Client: What is the target?

Consultant: It is the small ribosomal subunit protein bS6 from Candidatus Roizmanbacteria, or possibly one domain of it. The site is a face of beta strands with neighboring loops.

Client: The target sequence is: MNIYELVFITKDGDIALLKNTEKIISSFEGKVTSQEDLGMKQFAYKIKGLTQGSYHVWKIQLMQNKIKELKNKFNLEEQIIRYLLLKNED

The starting design, an 88-residue minibinder, is: ESEAEELEEKEKELKEEIMNLIIQLSRARIKLKKLQQESSGREDFPDYEDFDDGADIQLLRIYIKYIRKRLAKAIKKLKEVVEEKKKQ

A model of the two together, with the target as the first chain:
């Protein structure tokens, strides 16, 4: 398992959206080891027609061979506006 | 004494956290520079409509700001632990 930092934006800070994101990660045998909520922030320019979003920085553990599947699932989630997955190397 | 051991252990943990944060910050800044170079009109991108490099840059800038805040907080905590050790 490798450690990743997941930076993502949701349309709002609804806790149900965060729990669903946890379930998605768990469905690929991943583990969320920390969650930081940076709050609602205005965008410097519109993203998908929105002027603001709720920012989150999570630390997750996931098998490298599951990354593509996780990204495919995130790409289908309408409530996740944008995400960036950053690998923490040894 | 157990209080002195606790402070020594906390100092070690904070130093390790600070080093890890410095590494994370360095890696994030390298990625940001790479994204900015890629967005400066690289003609190799096959589909501009699906590419939103401004959003990725914005995300990474927020992440860098977050790591810098964590680093400053950890440094402050380390200074407090060092001062407390002097009182022991």
């Amino acid at each position: 398992m490798n450690i990743y930092e997941l930076v993502f934006i949701t349309k709002d800070g609804d806790i149900a959206l965060l729990k669903n994101t946890e379930k998605i990660i768990s469905s690929f045998e991943g583990k969320v080891t920390s969650q930081e909520d940076l709050g609602m922030k205005q965008f410097a320019y519109k993203i998908k027609g929105l002027t603001q979003g709720s920012y989150h920085v999570w630390k997750i553990q996931l098998m490298q061979n599951k990354i593509k599947e996780l990204k495919n699932k995130f790409n289908l989630e309408e409530q996740i506006i944008r995400y960036l997955l950053l690998k923490n190397e040894d | 004494e157990s209080e002195a051991e606790e402070l020594e252990e906390k100092e070690k943990e904070l130093k390790e956290e600070i080093m890890n944060l410095i590494i994370q910050l360095s890696r994030a800044r390298i990625k940001l520079k790479k994204l900015q170079q890629e967005s400066s009109g690289r003609e190799d991108f096959p589909d501009y409509e699906d590419f939103d490099d401004g959003a990725d840059i914005q995300l990474l800038r927020i992440y860098i700001k977050y790591i810098r805040k964590r680093l400053a907080k950890a440094i402050k905590k380390l200074k407090e632990v060092v001062e407390e050790k002097k009182k022991q």

What are the answers based on?

Consultant: Every structure and binding effect is computed, and nothing is measured. Each mutant is made from the best design so far, the incumbent, and compared with it.

Client: What is the expected effect of Asp56→Met, in the binder's second helix?

Consultant: It is expected to enhance binding, and becomes the incumbent. Aspartate forms a salt bridge with target Arg82, whereas methionine rests against both Arg82 and Leu84. Binder Lys31 also reaches that leucine, so nonpolar cover here probably outweighs the lost charge pair.

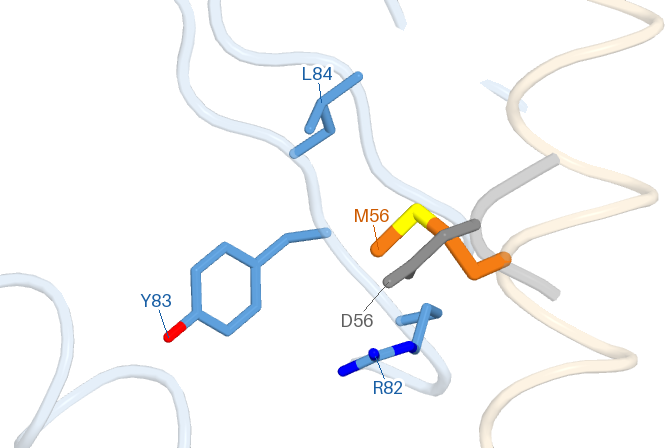
Asp56→Met beside target Arg82, Tyr83 and Leu84, with the old side chain gray, the new one orange and target residues blue. Throughout, dashed lines are the polar contacts of just the one model drawn; the text follows the consensus of the predictions, so the two can differ.

Client: True or false: Lys31→Glu, in the first helix, would cost some binding.

Consultant: True, binding is predicted to fall, so Lys31 stays. Lysine lies against target Leu84, while glutamate finds no steady partner. Lysine's longer hydrocarbon stem probably makes a better neighbor for leucine than a carboxylate does.

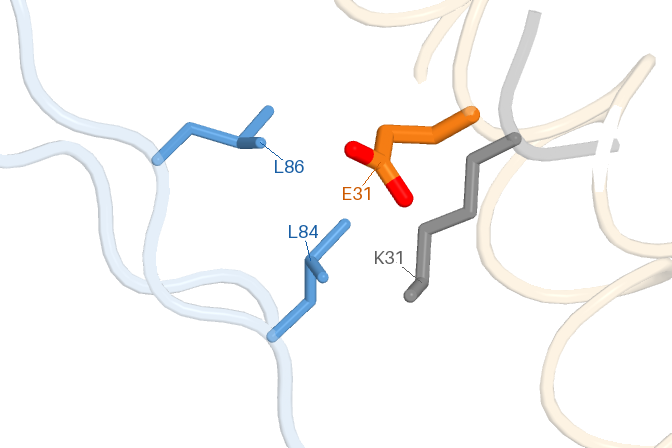
Lys31→Glu with target Leu84 and Leu86.

Client: Any binding benefit from Asp52→Glu, in the second helix?

Consultant: No predicted benefit or harm, and Asp52 remains. Both acids touch target Arg82, and glutamate adds a salt bridge and a hydrogen bond from its own backbone. Such bonds compete with water, which may be why they bring no clear gain.

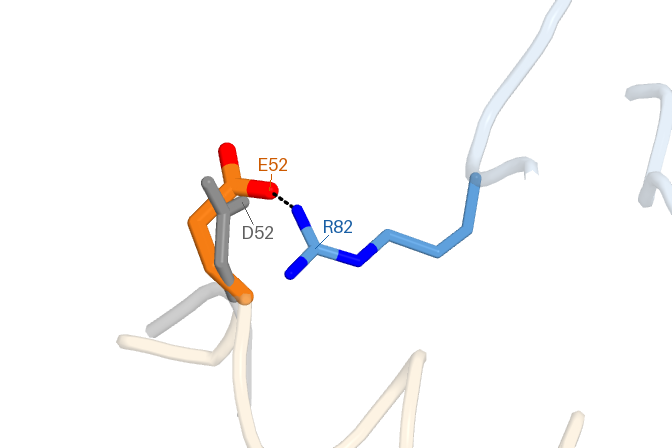
Asp52→Glu next to target Arg82.

Client: Is binding gained or reduced with Gln24→Leu, in the first helix?

Consultant: Gained, by prediction, and this mutant takes over as incumbent. Glutamine touches target Leu86 and hydrogen-bonds to Asn88 and the backbone of Lys87. Leucine gives up those bonds and nestles against Leu86 and Glu5. A hydrophobic partner for Leu86 seems to be worth more.

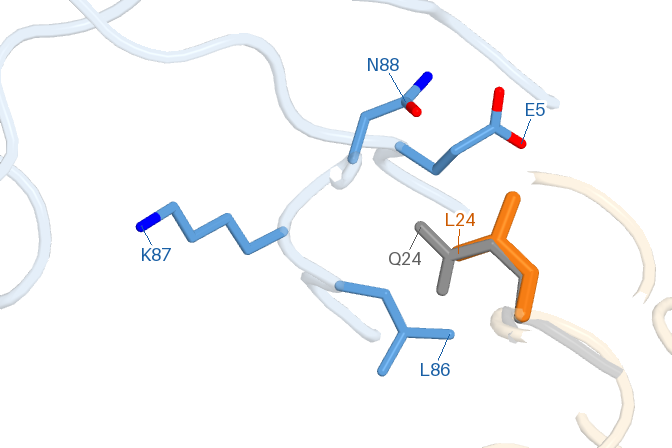
Gln24→Leu among target Glu5, Leu86, Lys87 and Asn88.

Client: What should I expect from Leu59→Tyr, in the second helix?

Consultant: Expect much weaker binding, so Leu59 stays. Leucine sits among target Val7, Ile9, Arg82, Tyr83 and Leu84. Tyrosine keeps Val7 and Ile9, meets Phe8 and Tyr55, and hydrogen-bonds to the Phe8 backbone, but leaves the stretch from Arg82 to Leu84. The large, polar-tipped ring probably fits this greasy pocket poorly.

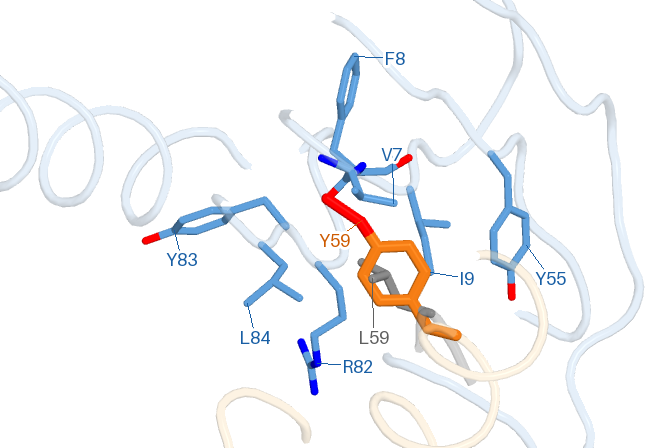
Leu59→Tyr amid target Val7, Phe8, Ile9, Tyr55, Arg82, Tyr83 and Leu84.

Client: True or false: Arg27→Ile, in the first helix, would weaken binding.

Consultant: False; predicted binding is about the same, and the incumbent keeps Arg27. Arginine hydrogen-bonds to the backbone of target Lys87 and pairs with Glu89, while isoleucine only grazes Leu86. Those polar links to the target's tail apparently contribute little on balance.

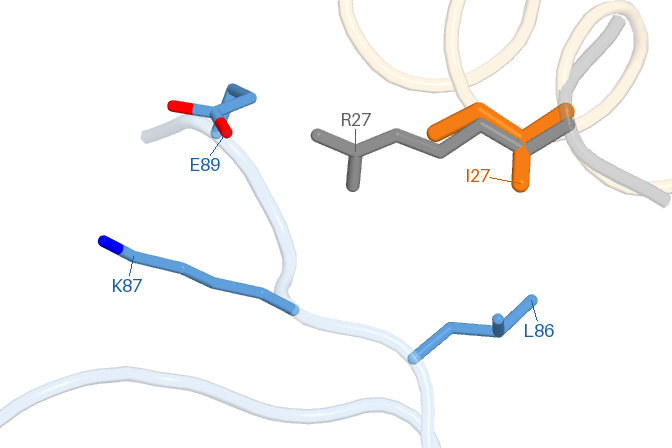
Arg27→Ile near target Leu86, Lys87 and Glu89.

Client: Does Asn20→Gln, in the same helix, offer any benefit?

Consultant: No benefit and no harm are predicted, so Asn20 remains. Asparagine hydrogen-bonds to target Asn88, whereas the longer glutamine just brushes Asn88 and Glu89. That bond looks dispensable.

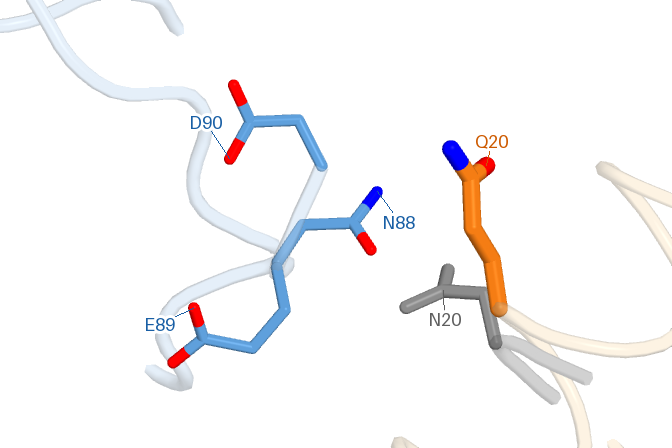
Asn20→Gln near target Asn88, Glu89 and Asp90.

Client: Is binding gained or reduced with Tyr63→Phe, in the second helix?

Consultant: Sharply reduced in the model, and Tyr63 is retained. Both rings lie against target Val7, Val57 and Leu86, but phenylalanine lacks the hydroxyl that bonds to Glu5. It still touches that glutamate, probably leaving the charge partly covered without a partner. Binder Leu59 also loses touch with target Leu84.

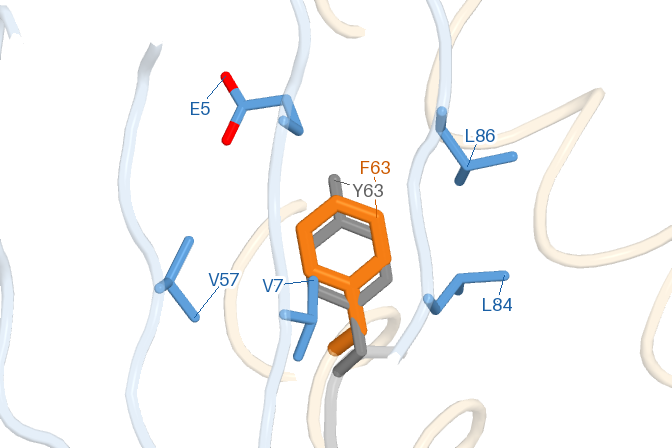
Tyr63→Phe with target Glu5, Val7, Val57, Leu84 and Leu86.

Client: What is the expected effect of Glu16→Asp, in the first helix?

Consultant: It is expected to have essentially no effect, and the incumbent stands. Glutamate only skims target Asp90, and the shorter aspartate makes no lasting contact. The position seems too peripheral for this edit to matter.

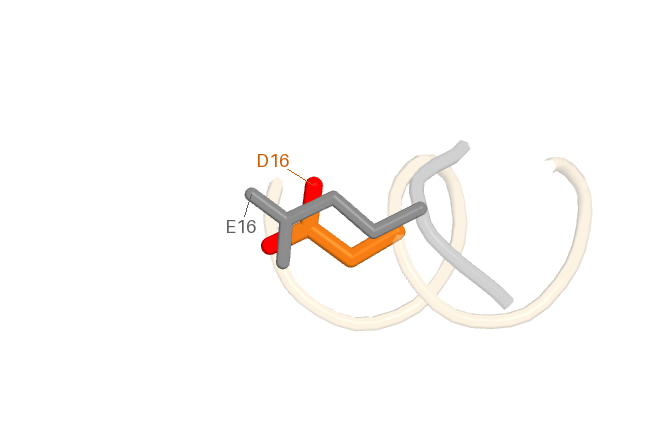
Glu16→Asp, with no target residue close enough to be drawn.

Client: True or false: Asn20→Tyr, back in the first helix, would cost some binding.

Consultant: True, a loss is predicted, so Asn20 stays. Tyrosine trades the hydrogen bond to target Asn88 for one to Glu5, and leans on Lys59 and Asn88. Binder Arg27 loses its hold on target Glu89, but the isoleucine mutant tolerates that loss. The ring's bulk may be awkward here, though the contacts do not settle the cause.

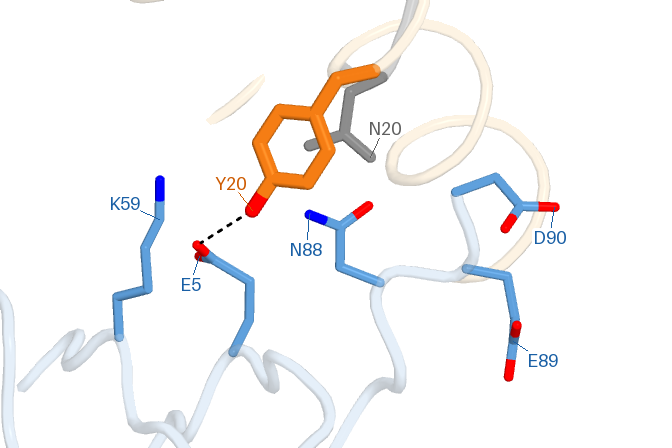
Asn20→Tyr with target Glu5, Lys59, Asn88, Glu89 and Asp90.

Client: Any binding benefit from Leu59→Lys, in the second helix?

Consultant: None; it is a severe predicted liability, and Leu59 stays. Leucine fills the pocket between target Val7, Ile9 and Tyr83, whereas the lysine mutant has no reliably modelled position on the target, so its contacts are unknown. Burying a positive charge in nonpolar surroundings, close to target Arg82, is a plausible cause.

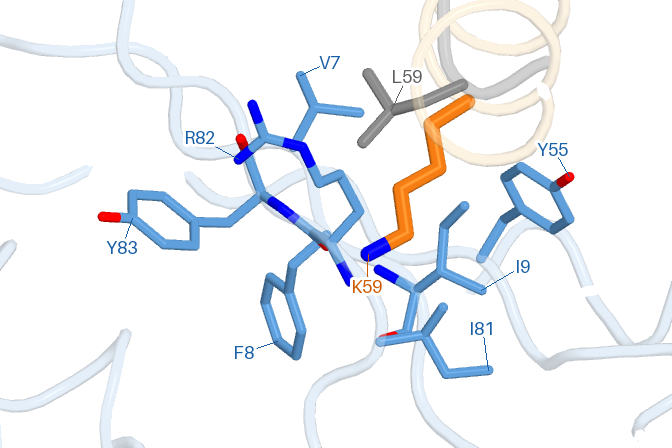
Leu59→Lys laid onto the earlier design's pose, with target Val7, Phe8, Ile9, Tyr55, Ile81, Arg82 and Tyr83.

Client: Does Tyr63→His, in that same helix, raise or lower binding?

Consultant: It greatly lowers predicted binding, so Tyr63 holds its place. Histidine preserves the hydrogen bond to target Glu5 and still meets Val7 and Val57, but the smaller, more polar ring no longer reaches Leu86. Binder Tyr66 also loses its bond to target Glu36. Together with the phenylalanine mutant, this suggests that the position needs both a hydrogen-bond donor and a broad nonpolar ring.

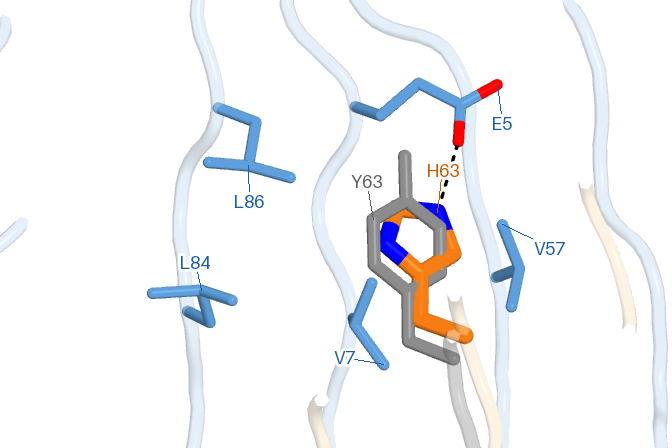
Tyr63→His with target Glu5, Val7, Val57, Leu84 and Leu86.

Client: What is the expected effect of Tyr66→Met, a turn further along the second helix?

Consultant: It is expected to diminish binding greatly, and Tyr66 is kept. Tyrosine covers target Glu36, Leu38 and Val57, and hydrogen-bonds to Glu36. Methionine retains the leucine and valine contacts but loses the glutamate entirely. Again, a ring with a hydroxyl seems to suit a nonpolar patch bordered by an acid.

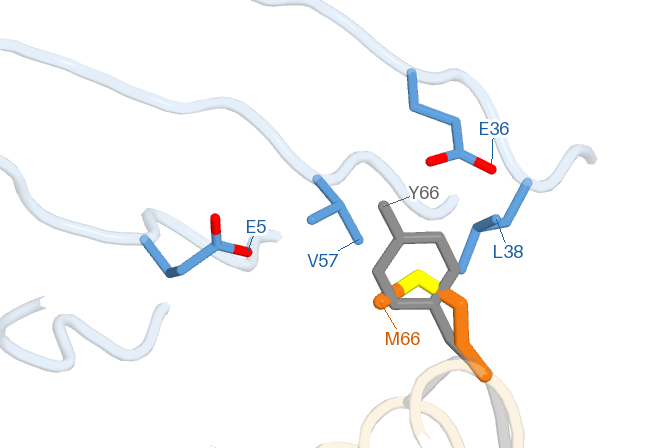
Tyr66→Met near target Glu5, Glu36, Leu38 and Val57.

Client: True or false: Ile62→Leu, in the second helix, would give up some binding.

Consultant: True, according to the prediction, so the incumbent is unchanged. Both isomers touch target Lys41 and Tyr55, so their own contacts do not explain the drop. Binder Leu59 shifts from target Leu84 toward Tyr55, hinting that the different branching disturbs the fit nearby.

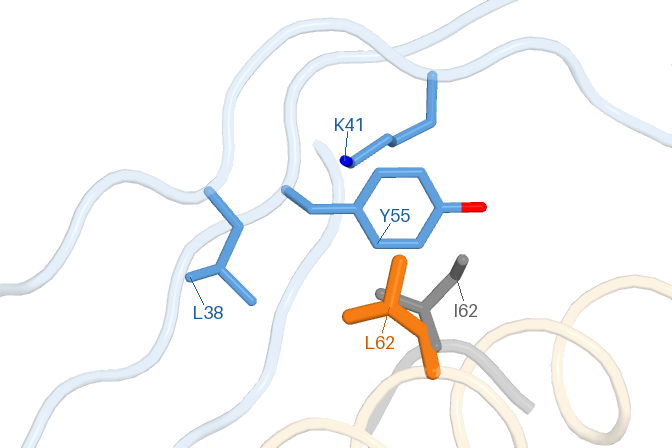
Ile62→Leu beside target Leu38, Lys41 and Tyr55.

Client: Any benefit from Leu24→Val, in the first helix?

Consultant: None; it is a predicted liability, and Leu24 stays. Leucine spans target Glu5 and Leu86, whereas valine touches Glu5 and Asn88 and misses Leu86. Binder Tyr66 and Arg70 also lose their bonds to target Glu36 and Glu5, respectively. Being hydrophobic is apparently not enough without the reach to cover Leu86.

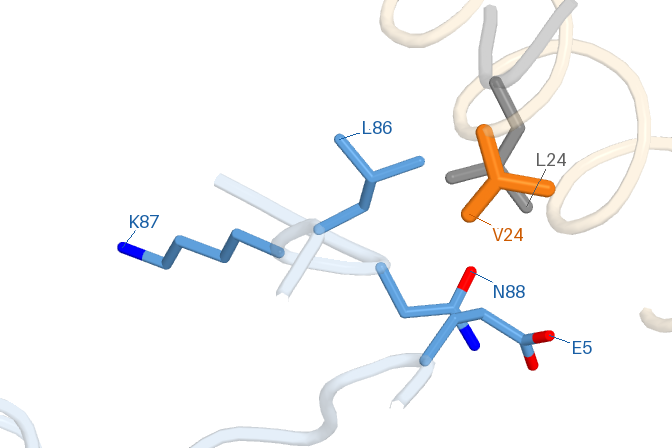
Leu24→Val among target Glu5, Leu86, Lys87 and Asn88.

Client: Is binding gained or reduced with Ala28→Ser/Ile62→Val, one edit in each helix?

Consultant: Gained in the model, and both edits pass into the new incumbent. In the first helix, alanine has no steady target contact and serine just grazes Leu86. In the second, the smaller valine keeps isoleucine's contacts with target Lys41 and Tyr55. These small changes do not explain the gain, and neither edit can be credited alone.

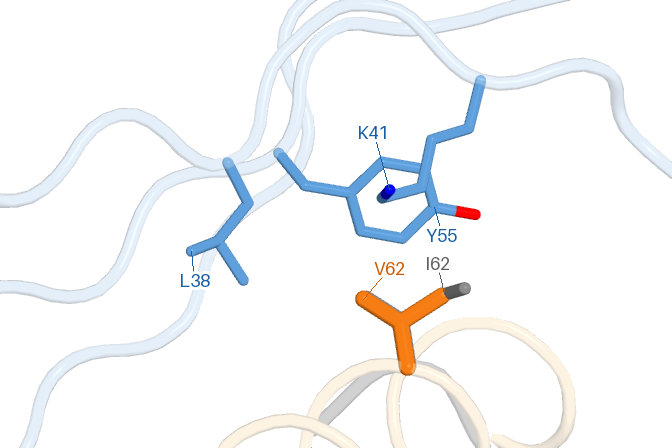
Ile62→Val beside target Leu38, Lys41 and Tyr55.

Client: What do you expect from Val62→Glu, at that same position?

Consultant: Binding is expected to stay about the same, so Val62 remains. Glutamate keeps valine's contacts with target Lys41 and Tyr55 and adds a salt bridge to Lys41, while binder Arg70 loses its salt bridge to target Glu5. The gain and loss may offset each other.

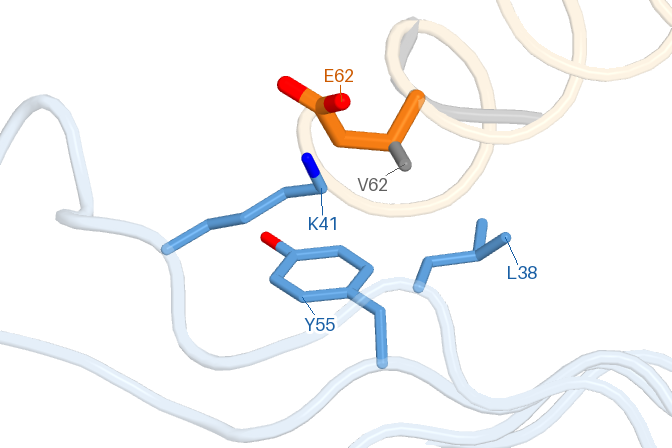
Val62→Glu beside target Leu38, Lys41 and Tyr55.

Client: Which design is best overall?

Consultant: The one carrying Gln24→Leu/Ala28→Ser/Asp56→Met/Ile62→Val. Its predicted binding is far better than the starting design's, and its interface is modelled with confidence.

Its sequence is: ESEAEELEEKEKELKEEIMNLIILLSRSRIKLKKLQQESSGREDFPDYEDFDDGAMIQLLRVYIKYIRKRLAKAIKKLKEVVEEKKKQ

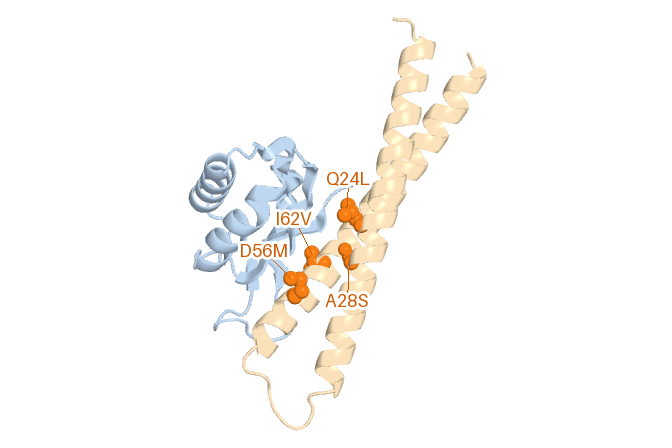
The final complex, with the target pale blue, the binder pale orange and side chains that differ from the start as orange spheres.

Client: So what does this target want from a binder?

Consultant: The predictions favor a second helix anchored by Leu59, Tyr63 and Tyr66. Binder position 59 suits a compact aliphatic side chain, in the pocket by target Val7, Ile9 and Tyr83. Positions 63 and 66 suit tyrosines, which cover nonpolar strand residues while bonding to target Glu5 and Glu36.

Around that core, they favor side chains with hydrocarbon reach: the binder's Met56 and Lys31 against target Leu84, and its Leu24 against target Leu86. Binder position 62 accepts valine or glutamate, with serine present at 28. Binder Gly54 and Gln58 hydrogen-bond to the target loop at Tyr45 and Ala44, though no mutant probes them.

The predictions argue against tyrosine or lysine at binder position 59, giving up either anchoring tyrosine, glutamate at 31, valine at 24, leucine at 62 and tyrosine at 20. Extra salt bridges at 52 or 62 bring no clear predicted gain, so preserving the fit of the core comes first.